# Shaping an antibody Fv against a sporulation protein A homolog

The target is the Stage 0 sporulation protein A homolog from Acetobacterium.

Target sequence: MNNQIACYIADDSSLIRKIMSGICDEMGLSVLAEYENGDSMYESLTMLERTSPDVIFLDINMPGRSGKDLLDLLLDLNPEFIIIIVSSVDDTLLIKECLELGASNFIHKNTGKNAMKEIITTTLKNNGLV

Starting Fv, numbered sequentially along each chain: VH: QVQLQQSRAELARPGASVKMSCKASGYNFTIHAIQWVKQRPGQALEWIGYILLFAGIRKNNQKFKDKATLTADKSSSTAYMQLSSLTSDDSAVYYCARYDELDAYWGQGTTLTVSS VL: DIVLTQSPAILSVTPGDSVSLSCRASQSVDIDLHWYQQRSHESPRLLITYAEHRASGIPSRFSGNGSGTDFTLNINSVETEDFGMYFCQQESPSPDTFGGGTKLEIK

Modelled complex:
């Protein structure tokens, strides 16, 4: 049995998905799936044909359903999901709302990779996974 | 527009301490890391560390662990770096910067001269 | 720590020449390699991020390629404003490190 922390990445930018996947590889996290939109990720999770993640990296600015609505749906599906918002949003109110809804942390897309890794590490420690 | 304004040049004696500032404007200061970098003439740039208030993270390059102390003030959107136990090797230009995935913003630099 | 080795140390060219600058990492940095320009008495200026992506406002004559340990910055048809120092940087794994630089100077 693989004891790696399992991740999904949902972001409509191929560069961001590659950056996040690279960070996961460097940290020893297993990226199980990547999605270009939140609805296809949500559908995949409800179909139960794929191993569920421990961690979801979620862009709240993807086309389609609002990122806050998706966050709410994901936590309704599994309140134990560790959801880290990865976004270009600078709006402090929106960030606070996502955290109040149950997001575990927030990474701005313009954060350097070193800082991204530290935020992820802190989030995993706070949730008992490392 | 994103702007990082650094404090003016410092002259110090060996053994002293100095504290430099980096005032940020044009963006949400707390959710972006501020990096600090040292540049001695004719040498490669050296990463000192960063501070990220939103995450409560301060990280130093191990080389600078006992040399540099990084702090920040949310209300003034200002990052600080204190250098202690100064030697001539600390004479350099020091930059603050905000690295981005597709951009970077650098302060104008603060020159520190350490002489007896 | 990752050592970034840049070559050549000095590159003397005439405006209009096309040049390539090399950066070699001591171990793989995947695509986490960034290029900066620094003119005399100026702060560094980001040119290329994540090996191949031009930063905002950077002219298309600048391009980057590579992954793993070997990276190249290309300048197609050098212009007079391009003379100065060029550094590569990696920021993962920690600590961030920089190359020693290549000086691009007029022949």

All structures here are computed, and each effect on binding reflects how a structure prediction model scores the interface, not a measurement.

## The hydrophobic patch on the L15–I19 target helix

The first mutant combines light I31F and light S94E, and predicted affinity increases. Light I31 rests against target K18, whereas the larger phenylalanine also covers target I19. Light E94 settles against target N114, which serine only grazed, and hydrogen bonds appear from the heavy E101 backbone to target N110 and from light D96 to target N114. Either change could be responsible, and both enter the incumbent, the best design so far.

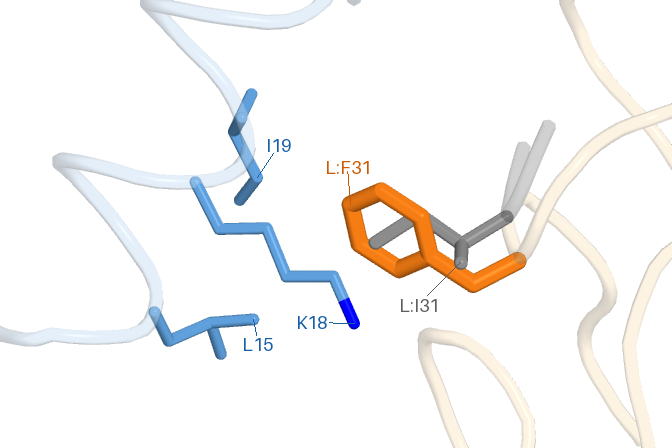
Light I31F beside target L15, K18 and I19, with the old side chain gray, the new one orange and target residues blue. Each close-up shows one of several predicted models, with close polar atoms joined by dashes; the text goes by what most predictions agree on, which may be fewer bonds.

Adding heavy N28T, A33P and E101I gives a mutant that comes out ahead in the prediction. Heavy I101 keeps the backbone hydrogen bond to target N110 and touches target L15 as well as I16, greasy neighbors that plausibly prefer isoleucine to a carboxylate. Heavy P33 gains contact with target T111, while heavy T28 still bonds to the target D90 backbone but gives up the bond to target T92. All three changes are carried forward.

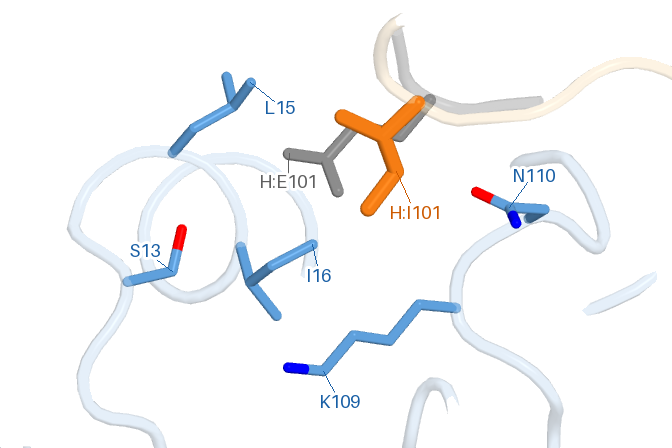
Heavy E101I among target S13, L15, I16, K109 and N110.

With heavy I101E and light E94D, predicted binding is reduced. The restored glutamate loses the packing against target L15 and I16 and the backbone bond to target N110, and the shorter light D94 hardly reaches target N114. This fits a hydrophobic preference at heavy 101, though neither change is isolated.

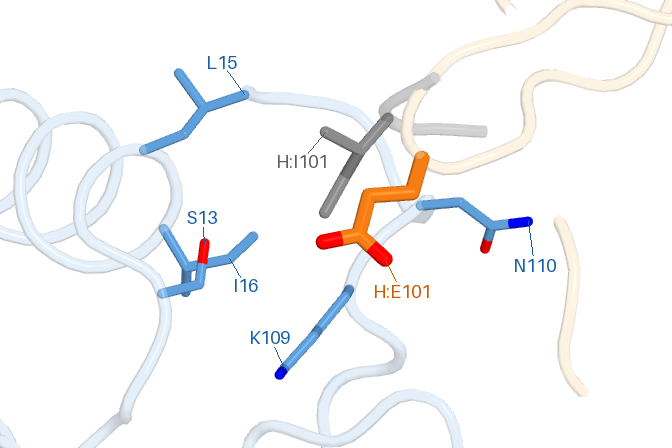
Heavy I101E near target L15, I16 and N110.

## CDR-H1 and the charged edges

Heavy I31V with light F31N is expected to be a much weaker binder. Heavy I31 nestles among target D90, I95, F106 and H108, which valine, one carbon smaller, only skims. Light N31 gives up the ring's coverage of target K18 and I19. Both sites probably need nonpolar bulk.

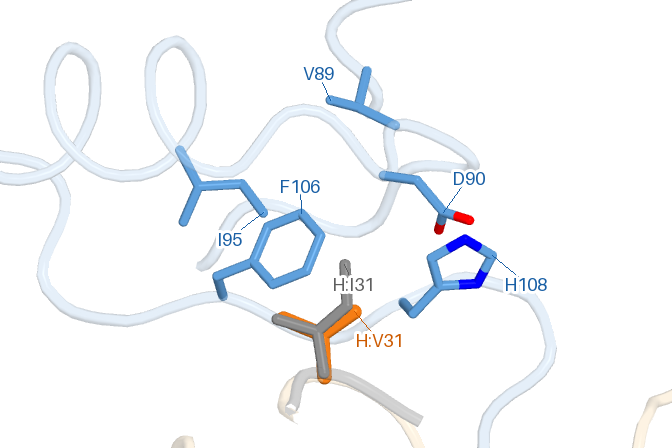
Heavy I31V facing target D90, I95, F106 and H108.

The pairing of heavy Y27Q and light S92A is inferior by the score. Alanine lacks the hydroxyl through which light S92 bonds to target E26 and K117. Heavy Q27 makes closer contact with target D90, but heavy I31 loses its packing there, and heavy I101 slips off target L15. The cost could lie in either chain.

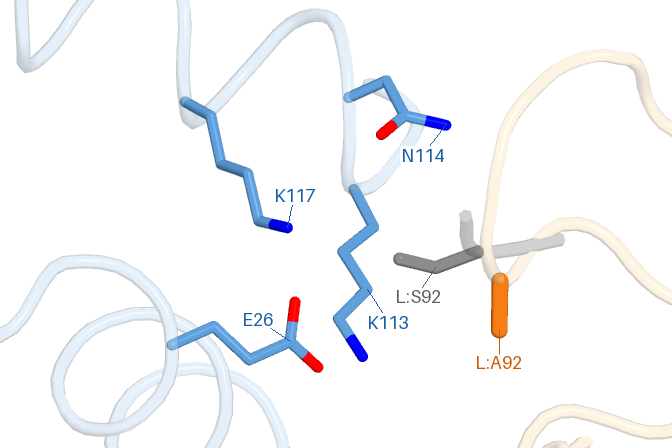
Light S92A with target E26, K113, N114 and K117.

When heavy Y27N accompanies heavy K59R, predicted affinity decreases. Arginine preserves the salt bridge to target E118, and heavy 27 remains marginal to the interface, so the direct contacts explain little. The effect may be indirect: heavy T28 loses its bond to the target D90 backbone, and heavy I31 and F54 lose packing against target D90 and I95, respectively.

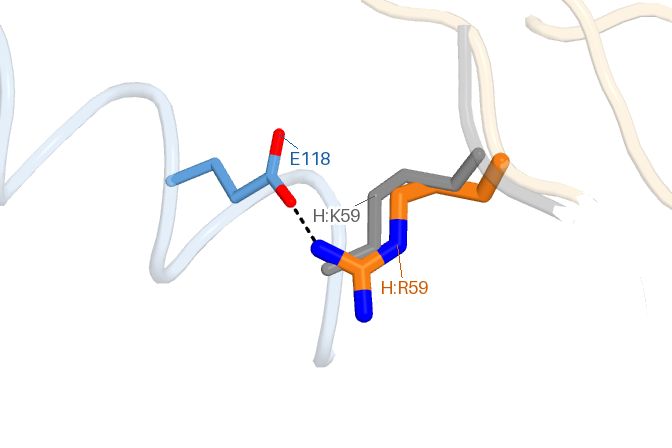
Heavy K59R opposite target E118.

Heavy P33F, L52S and R98L together come out far behind in the prediction. Heavy F33 meets target A115 instead of T111, and the other two positions lose their faint contacts. Packing by heavy I31 and H32 also suffers, and the heavy I101 backbone bond to target N110 disappears, which suggests that the loops sit differently.

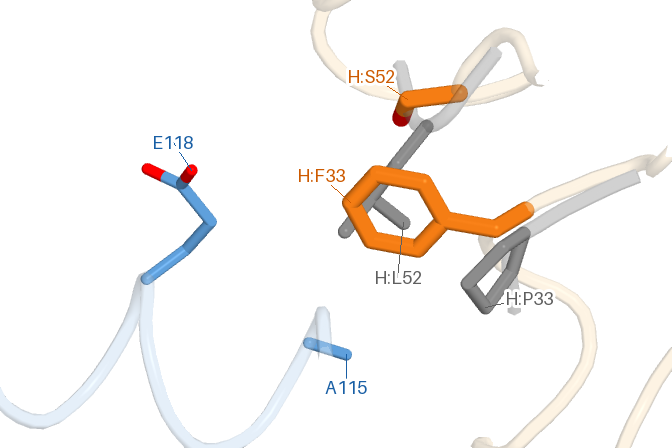
Heavy P33F and L52S near target A115 and E118, with the old binder laid onto the new pose.

## Around the N110–N114 target segment

For light D32Q with light S92D, predicted binding is reduced. Light Q32 loses the salt bridge to target K113, while light D92 forms bridges to target K113 and K117. However, the new carboxylate lies close to target E26, formerly the serine's hydrogen-bond partner, and light E91 loses its bond to the target K113 backbone. The new ion pairs apparently do not repay these losses.

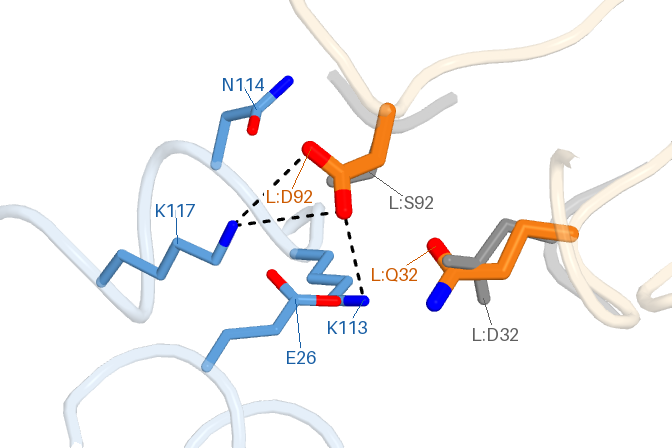
Light S92D and D32Q around target E26, K113 and K117.

Light Y50F plus light E91W comes out behind the incumbent in the prediction. Light W91 lies against target G112 but lacks the glutamate's packing and hydrogen bond at target K113. Light F50 trades target L15 for K113, and heavy I101 loses its backbone bond to target N110. The added bulk may disturb a closely fitted polar network.

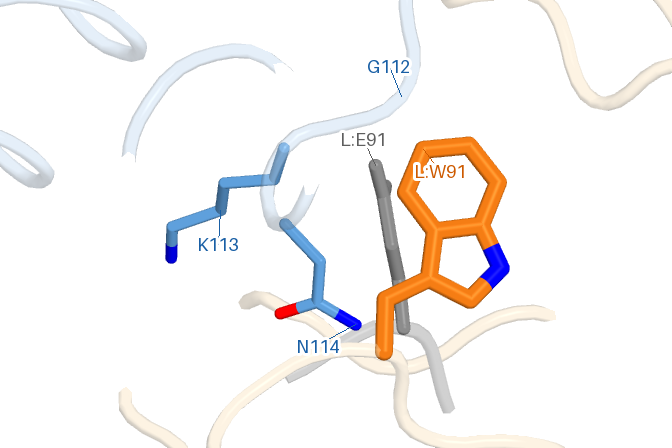
Light E91W alongside target G112, K113 and N114.

Heavy K59R, heavy D100Y and light D96S leave predicted binding essentially unchanged. Heavy R59 again keeps the bridge to target E118, and heavy Y100 exchanges a hydrogen bond to target N110 for contact with target G112. Light S96 loses a marginal contact, while light S92 bonds to target N114 in place of E26. The trades seem to cancel, and the incumbent stays.

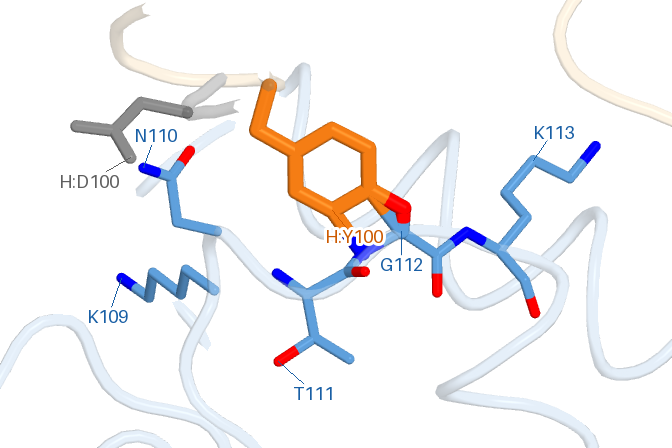
Heavy D100Y along target K109 through K113.

With heavy F54R and light E91Q, predicted affinity decreases sharply. Heavy R54 still touches target F106 and adds a hydrogen bond to target N105, but it abandons target I95 and brings charge to a nonpolar patch. Light Q91 loses its hold on target K113, and light D32 no longer packs there. Either site could account for the drop.

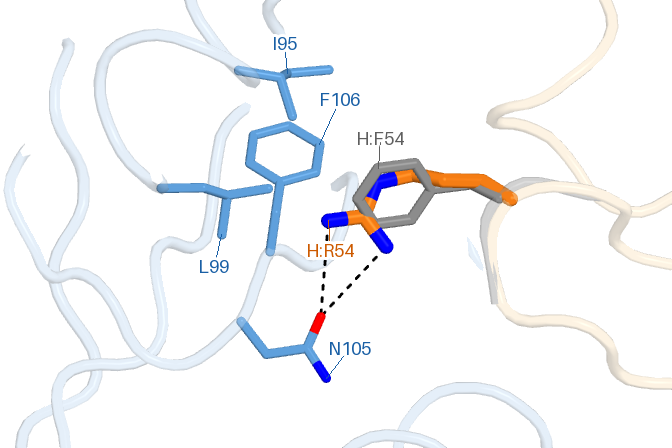
Heavy F54R by target I95, L99, N105 and F106.

The mutant bearing heavy R98Y, heavy I101Q and light E91L is far inferior by the score. Heavy Q101 shifts from target L15 and I16 to I19 and loses the backbone bond to target N110. Light L91 lets go of target K113, as the other replacements there do. New contacts, including heavy Y98 against target N110 and heavy L102 against target L15, evidently fail to compensate.

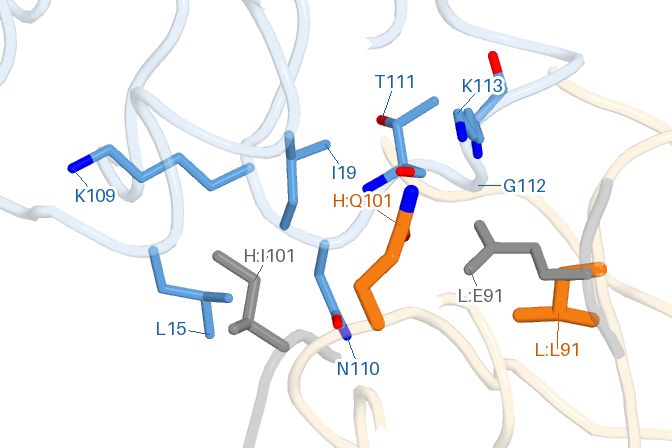
Heavy I101Q and light E91L with target L15, I19 and K109 through K113.

## The nonpolar flanks

Light F31T with light D32E is expected to be a far weaker binder. Light E32 reproduces the aspartate's contacts, including the bridge to target K113. Light T31, however, no longer holds target K18 or I19, and heavy I101 loses target I16. Removal of the ring is the likelier cause, in keeping with the earlier mutant containing light F31N.

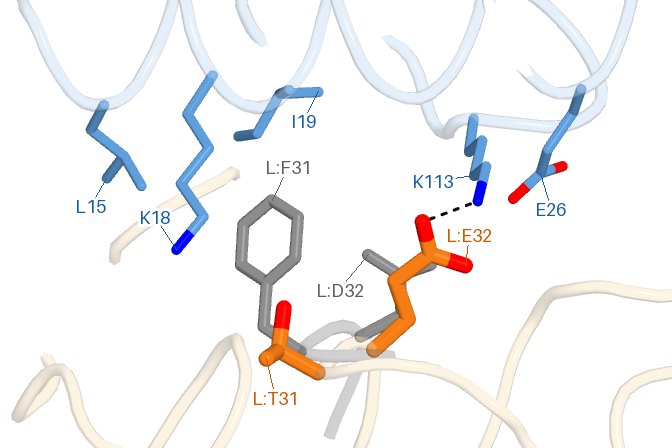
Light D32E and F31T near target K18, I19, E26 and K113.

With heavy I31L and heavy I57L, predicted binding is improved. Leucine has isoleucine's volume but branches farther from the backbone. Heavy L31 keeps target D90 and I95 and trades F106 and H108 for T92, while heavy L57 extends its contact from target E118 to A115 and I119 as well. A better shape match at one or both sites is the probable reason, and both changes join the incumbent.

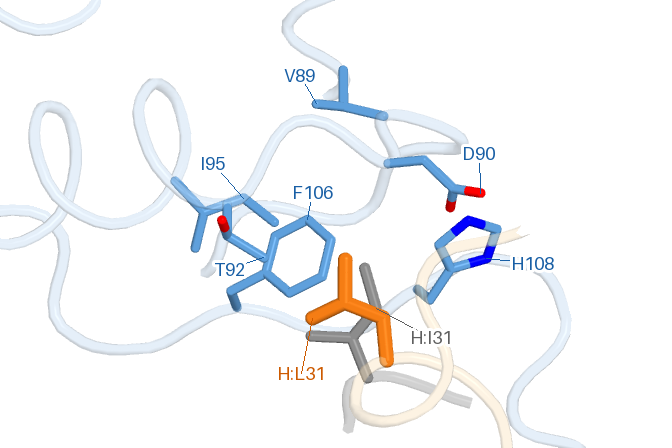
Heavy I31L amid target D90, T92, I95, F106 and H108.

Heavy T30I, heavy F54W and light S92D come out about level with this new incumbent in the prediction. Heavy W54 retains target I95 and F106, reaches target L99 and bonds to the F106 backbone. Heavy I30 makes no lasting contact, and light D92 again bridges target K113 and K117 while sitting close to the like-charged target E26. A gain may be masking a loss, but the effects cannot be separated, and none of these changes is kept.

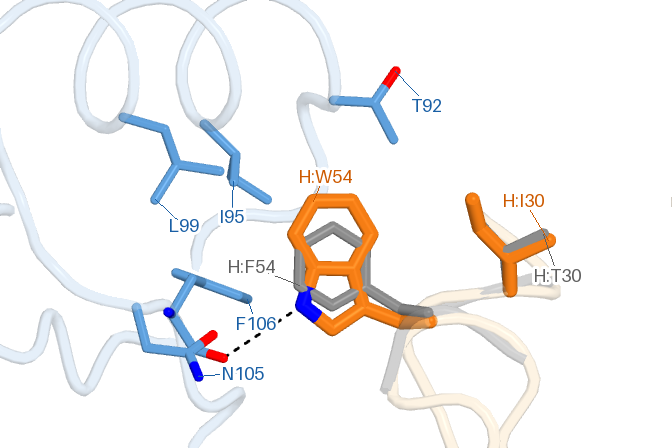
Heavy F54W and T30I with target T92, I95, L99, N105 and F106.

## The whole interface

The best design carries heavy N28T, I31L, A33P, I57L and E101I with light I31F and S94E. It is expected to be a much stronger binder than the starting Fv, and its interface is modelled with confidence.

Final sequence: VH: QVQLQQSRAELARPGASVKMSCKASGYTFTLHPIQWVKQRPGQALEWIGYILLFAGLRKNNQKFKDKATLTADKSSSTAYMQLSSLTSDDSAVYYCARYDILDAYWGQGTTLTVSS VL: DIVLTQSPAILSVTPGDSVSLSCRASQSVDFDLHWYQQRSHESPRLLITYAEHRASGIPSRFSGNGSGTDFTLNINSVETEDFGMYFCQQESPEPDTFGGGTKLEIK

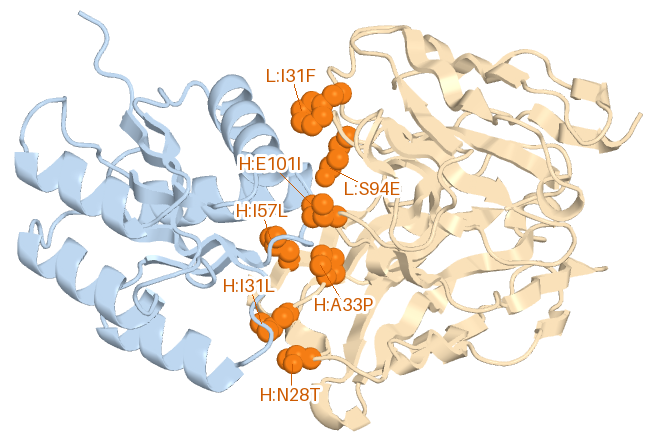
The final complex, with the target pale blue, the binder pale orange and side chains that differ from the start as orange spheres.

Because every mutant combines changes, the preferences at single positions are inferences. The predictions favor substantial nonpolar side chains on both flanks: light F31 and heavy I101 over the target L15–I19 helix, and leucine at heavy 31 with an aromatic at heavy 54 around target I95 and F106. Heavy L57 similarly covers target A115 and I119.

Among the polar contacts, they favor keeping light E91 and D32 at target K113, the light S92 hydroxyl at target K117, hydrogen bonds from heavy T28 and H32 to target D90, and a positive residue at heavy 59 opposite target E118. They argue against shrinking position 31 in either chain, putting strongly polar or charged residues at heavy 54 or 101, replacing light E91, or counting on extra salt bridges from an acid placed beside target E26.